A helical minibinder against a cupin domain-containing protein

Let's start with the surface the binder covers. On this cupin domain-containing protein from Enterobacterales, it consists mostly of loops, including a proline-rich stretch near the C-terminus, plus a few strand residues. Our 78-residue minibinder meets it with two helices.

Here is the target: MRWPQHALVICTAAMLSLLTFSAHAHGDKRSGVETETLLESEHAWDGTQYSAYPQGTPQLSVLKITIPPNSSLAWHQHPIPNAVYVQSGVVTVEKKSNGETRQVTAGQVLPEMVDTAHRGYTGNEGAVLIAFYAGKKGVPLPEPVK

And here is the starting binder: MSPAQRRELRRLRIRLSDLQFNYGMFEFAQKDTQRAVREPGELTPRLRKTLDTSAEELEETGAKIRETKRQIREVLAQ

Backbone model:
Amino acid sequence: MRWPQHALVICTAAMLSLLTFSAHAHGDKRSGVETETLLESEHAWDGTQYSAYPQGTPQLSVLKITIPPNSSLAWHQHPIPNAVYVQSGVVTVEKKSNGETRQVTAGQVLPEMVDTAHRGYTGNEGAVLIAFYAGKKGVPLPEPVK
Amino acid sequence: MSPAQRRELRRLRIRLSDLQFNYGMFEFAQKDTQRAVREPGELTPRLRKTLDTSAEELEETGAKIRETKRQIREVLAQ
């Protein structure tokens, strides 16, 4: 058996095999349910441990938040656990008490702080966020803080 | 328009956009808190503080929006 120069004939077959391998690799990714964990955490991004989900009648909320370029959300806090998916762009979150920051980019999920004043700000690109709140009836989502 | 005027106009428009965005956030906070009060029908001290803070921020931000718009008109009139 000759190697192909072989490489060219079997590299043509190998090139077809590489294409087949690439298609097969894509098919293999799809043959089982493919999951990617974007967030699993008992702690907010600042290391503070979440205490509990609120007791009472549950009320899930999902907000789509569009932040323009060069913009800053005012200082606020949340009384409930929440997670923020960045759909597009870049946002930086700042903890008011110590100035600690976390930059979050498209595709990432931030475990946000509870009862802790913070703000988010953008550079030249802005951001679109999908915020998930594990709340209850009678509890507000944002609380502005002076 | 001079380069200096163009730079000032850009700065003011960025500031206006940021103020209008935060006005919307404070409007949302106010409406959301009003909903939270109505649904259990109880005005707790925490909910009252959030309503008062939202109202203050709306008034202050609204005043800053009006002033920023005035400054933009002034630059455009030069």
């Amino acid at each position: 058996m000759r190697w192909p120069q072989h490489a060219l004939v079997i590299c043509t077959a190998a090139m077809l095999s590489l294409l087949t391998f690439s298609a097969h690799a894509h098919g293999d990714k799809r043959s089982g349910v493919e999951t990617e964990t974007l967030l699993e955490s008992e702690h907010a991004w600042d290391g503070t441990q979440y205490s509990a989900y609120p007791q009472g009648t549950p009320q899930l909320s999902v907000l789509k938040i569009t932040i323009p370029p060069n913009s800053s959300l005012a200082w606020h806090q949340h009384p409930i656990p929440n997670a923020v998916y960045v759909q597009s762009g870049v946002v930086t979150v700042e903890k008011k008490s110590n100035g600690e920051t976390r930059q979050v980019t498209a595709g990432q999920v931030l475990p946000e702080m509870v009862d802790t004043a913070h703000r988010g700000y953008t550079g030249n690109e802005g951001a679109v966020l999908i915020a998930f709140y594990a709340g209850k009836k009678g509890v507000p989502l944002p609380e502005p803080v002076k | 328009m001079s380069p200096a005027q163009r730079r000032e106009l850009r700065r003011l428009r960025i500031r206006l956009s940021d103020l209008q965005f935060n006005y919307g956030m404070f409007e949302f906070a106010q409406k959301d808190t009003q909903r939270a009060v109505r649904e259990p029908g109880e005005l707790t001290p925490r909910l009252r503080k959030t309503l008062d803070t939202s109202a203050e921020e709306l008034e202050e931000t609204g005043a800053k929006i009006r002033e920023t718009k005035r400054q933009i008109r002034e630059v455009l009139a030069q």

Every structure and outcome I describe is computed, and none has been tested at the bench. Each mutant is built on the running best and compared with it.

We begin with A36->L, in helix 1, where the alanine rests against the target's G138 and V139. Binding drops, per the model. Leucine also reaches target P140, but binder D32 and T50 lose contacts, so the extra bulk may disturb the fit.

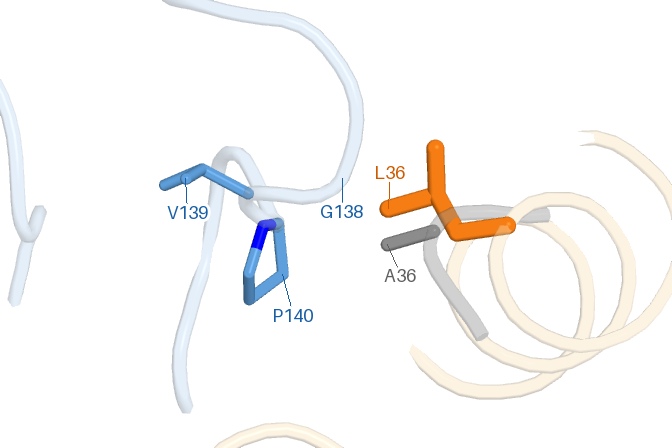
A36->L beside target G138, V139 and P140, with the old side chain gray, the new one orange and target residues blue. These views use one predicted model apiece and draw its polar contacts as dashes; the discussion ignores those that don't recur across predictions.

Now N22->D. This helix 1 asparagine hydrogen-bonds to the backbone of target S72 and A74 and lies against L73. My read of the prediction is a large loss in affinity. Aspartate only grazes those residues, probably because it cannot donate hydrogen bonds as the amide does, and its charge is costly to bury.

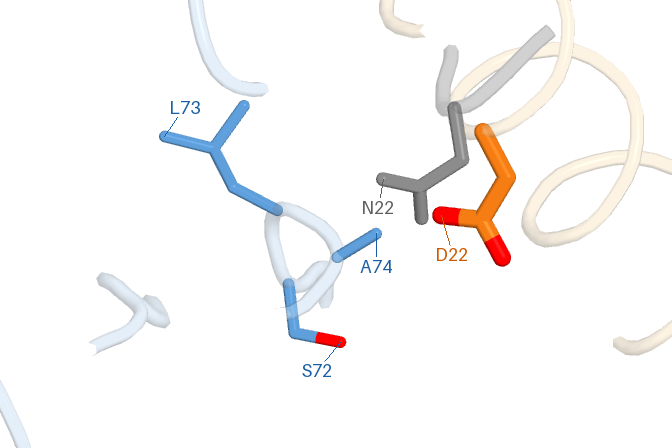
N22->D with target S72, L73 and A74.

Next come D18->N in helix 1 and T68->V in helix 2. The aspartate hydrogen-bonds to the backbone of target S72; the threonine has no stable partner on the target. What the pair does, basically, is boost predicted binding. Asparagine keeps the bond and adds contact with target S71, while valine stays off the interface. A neutral amide may suit this loop, though either swap could be responsible. Both enter the running best.

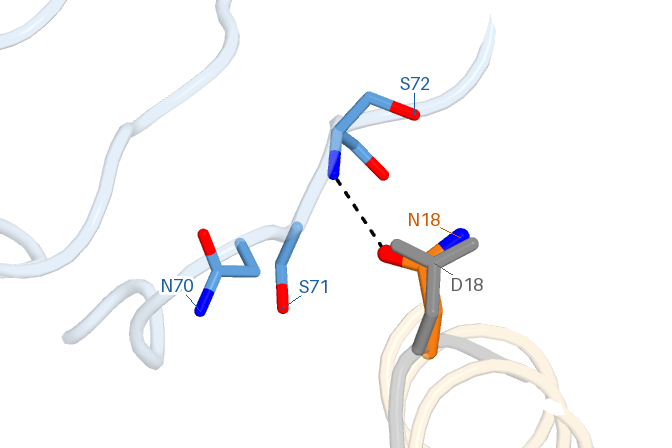
D18->N with target N70, S71 and S72.

Take R35->E and E57->F. The helix 1 arginine brushes target Q59, and the helix 2 glutamate lies along target K146. Introduced together, they are a predicted setback for binding. E35 finds no partner, F57 settles against target A74 and P144, and the binder shifts. That movement may explain why binder F28, A29 and D32 lose contacts with the target's prolines.

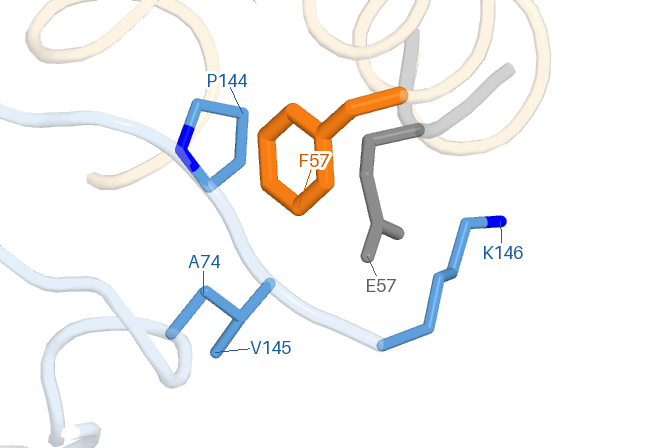
E57->F with target A74, P144, V145 and K146.

Consider A29->I with R46->E. The helix 1 alanine touches target P144, and the helix 2 arginine forms salt bridges with target D115 and E143. If both are introduced, binding is expected to weaken. Isoleucine adds contact with target P142, but E46 loses the bridges. I suspect the acid facing an acidic patch, though the swaps aren't separated.

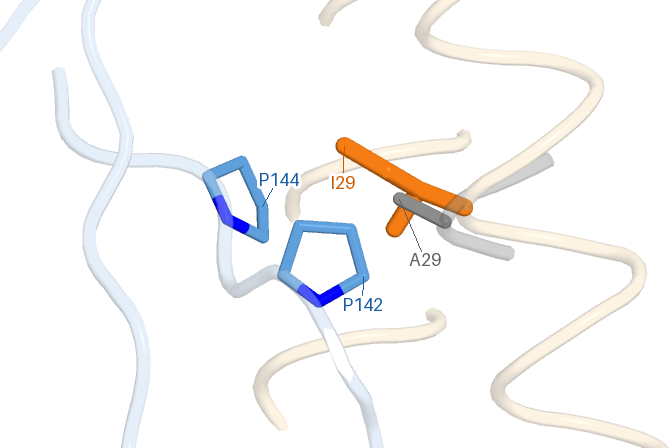
A29->I with target P142 and P144.

Then we have F26->Q and E60->D. The helix 1 phenylalanine sits against target A74 and P144; the helix 2 glutamate pairs with target K146. With this mutant, modelled binding falls. Glutamine merely skims A74, and the shorter aspartate loses the salt bridge. Either loss could matter.

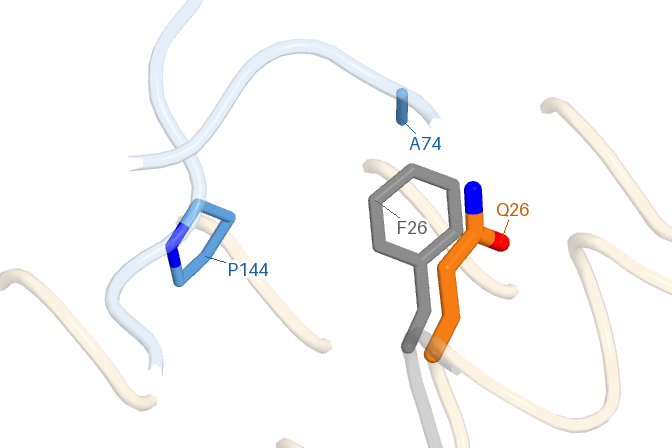
F26->Q with target A74 and P144.

Now L16->A and E56->D. The helix 1 leucine makes no lasting target contact, while the helix 2 glutamate lies against target K146 and forms a salt bridge with it. My reading is probably no real difference in predicted affinity. Alanine stays clear of the target, and aspartate gives up the packing but keeps the bridge, which may be enough here. The running best is unchanged.

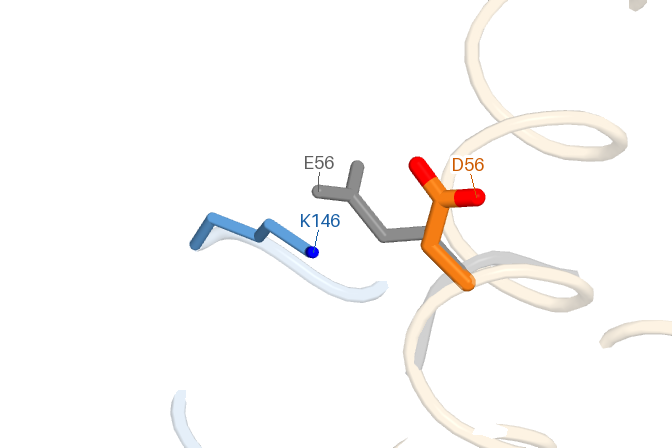
E56->D with target K146.

Here is F26->W alone, replacing the ring that meets target A74 and P144. What it does is reduce computed binding. Tryptophan touches the same residues, but binder A29 loses target P144 and binder T50 loses target E143. The larger ring may push its neighbors away.

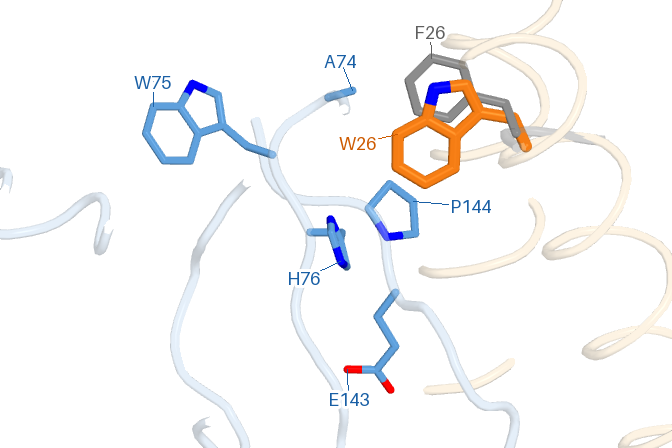
F26->W with target A74, W75, H76, E143 and P144.

The next mutant combines F26->L, again at target A74 and P144, with E57->R, where the glutamate rests on target K146. In this binder, the pair is a major predicted setback. Leucine keeps only P144, and arginine leaves K146 to hydrogen-bond with the backbone of target V145. Thinner packing and a positive charge near the lysine could both contribute.

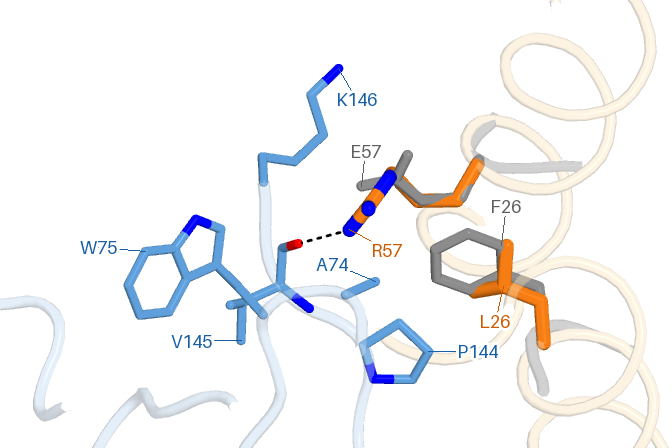
F26->L and E57->R with target A74, W75, P144, V145 and K146.

Let's pair F26->M with F28->Y. In helix 1, F26 meets target A74 and P144, and F28 meets target L63 and P142. If these go in, the model expects weaker binding. Tyrosine keeps its partners, whereas methionine loses P144 and hardly reaches A74. That points toward position 26, although the new hydroxyl could also carry a cost.

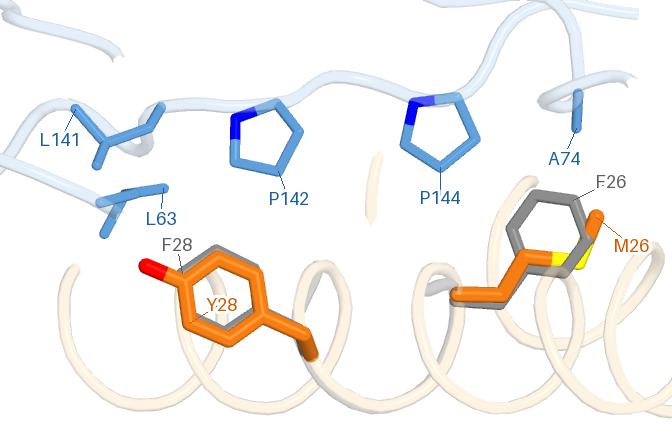
F26->M and F28->Y with target L63, A74, L141, P142 and P144.

Now we try L16->M, where the leucine has no regular target partner. Binding holds steady, per the model. Methionine finds no partner either, so, as with alanine, the interface seems indifferent. We keep leucine.

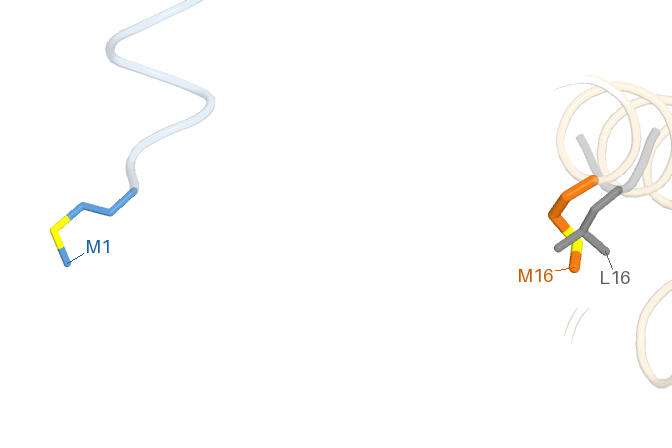
L16->M with target M1.

On to E27->I in helix 1 and S54->I in helix 2. The glutamate is off the interface, and the serine just brushes target P144. My read is a likely gain in predicted affinity. I54 now nestles against P144, while I27 makes no stable target contact. A branched hydrocarbon plausibly suits the proline ring, but I can't divide the credit. Both swaps join the running best.

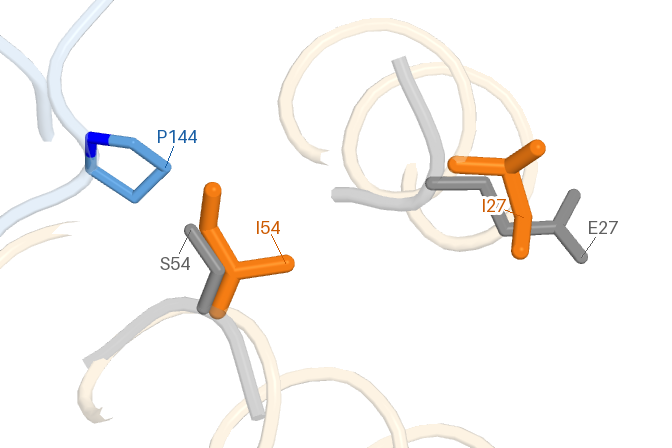
S54->I and E27->I, with target P144.

Next are A36->K and E60->R. The alanine now touches target G138, V139 and P140, and the glutamate bridges to target K146. What they do, basically, is lower predicted binding. Lysine hydrogen-bonds to the backbone of V139 but loses P140, while arginine puts a like charge beside K146. Repulsion is a likely cause, and bulk at 36 may again interfere.

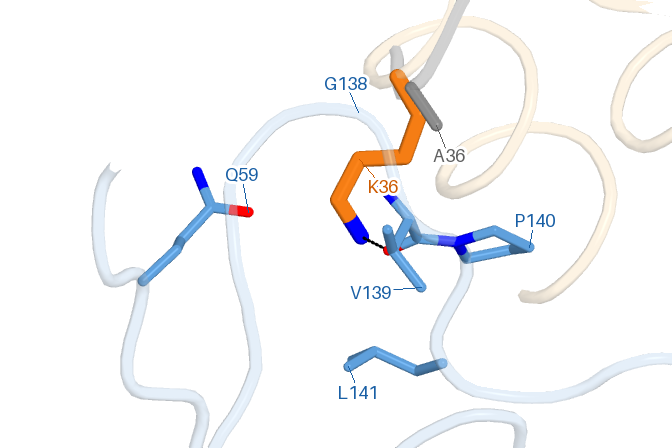
A36->K with target Q59, G138, V139, P140 and L141.

Take P40->L, in helix 1, where the proline grazes target G138. Introduced here, it is a predicted improvement for binding. Leucine also only grazes G138, but neighboring binder E39 now lies against target K137 and hydrogen-bonds through its side chain to target Q59 and the G138 backbone. Removing the rigid proline may let that neighbor settle. This becomes the running best.

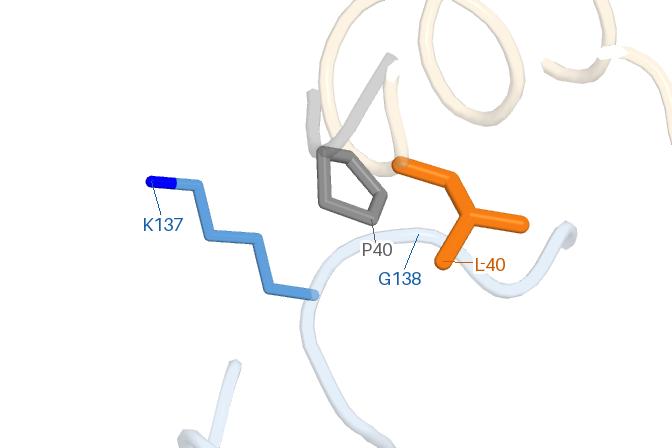
P40->L with target K137 and G138.

Now N18->S, where the asparagine touches target S71 and bonds to the S72 backbone. If it is introduced, binding should stay about the same, the model says. Serine keeps the S71 contact without the hydrogen bond, suggesting that bond is dispensable. Asparagine stays.

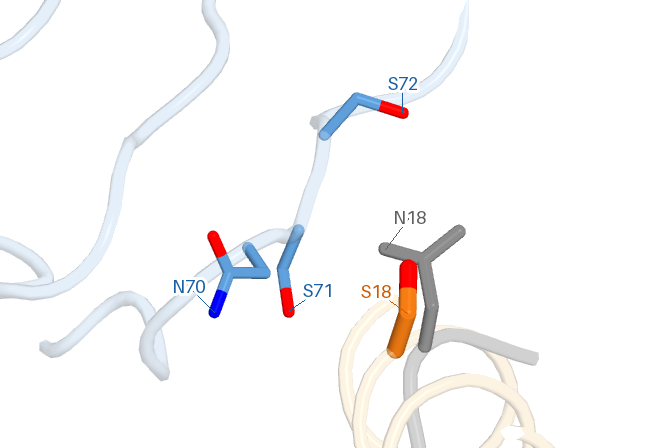
N18->S with target N70, S71 and S72.

Consider E39->T with E57->N. E39 engages target Q59, K137 and G138, while E57 leans on target K146 and forms a salt bridge with it. With both swaps, predicted binding drops. Threonine touches K137 and G138 without the hydrogen bonds, asparagine abandons K146, and binder R35 loses its bonds to target Q59 and V139. The shorter, neutral side chains probably cannot sustain these polar links.

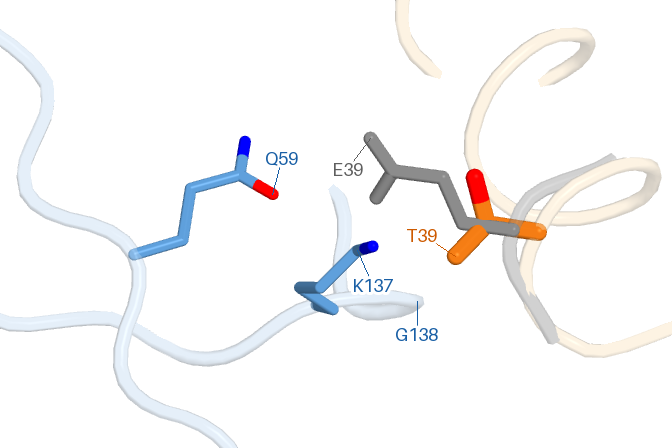
E39->T with target Q59, K137 and G138.

The overall best therefore carries D18->N, E27->I, P40->L, S54->I and T68->V. It is predicted to bind far better than the starting design, with a confidently modelled interface.

Here is its sequence: MSPAQRRELRRLRIRLSNLQFNYGMFIFAQKDTQRAVRELGELTPRLRKTLDTIAEELEETGAKIREVKRQIREVLAQ

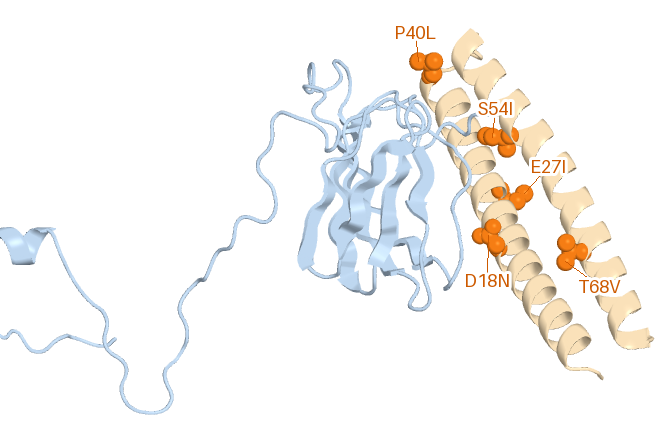
The whole final complex, with the target pale blue, the binder pale orange and side chains that differ from the start as orange spheres.

So what does this target want? Along its S71 to A74 loop, the predictions favor an amide at binder position 22 for backbone hydrogen bonds, with asparagine or serine acceptable at 18. Binder F21 and M25 cover target L73 in the model, though neither was varied.

Around the target's prolines, they favor nonpolar side chains that fit closely: phenylalanine at binder 26, small alanine at 36 and, on evidence from paired swaps, F28, A29 and I54. Leucine is preferred to proline at binder 40, apparently helping E39 make its hydrogen bonds.

Charge should be complementary, with binder R46 facing target D115 and E143, and acids at binder 56, 57 and 60 facing target K146, although these were only changed in pairs. The predictions argue against aspartate at binder 22, bulk at 36, the larger, smaller or polar replacements tried at 26, and like charges facing each other across the interface.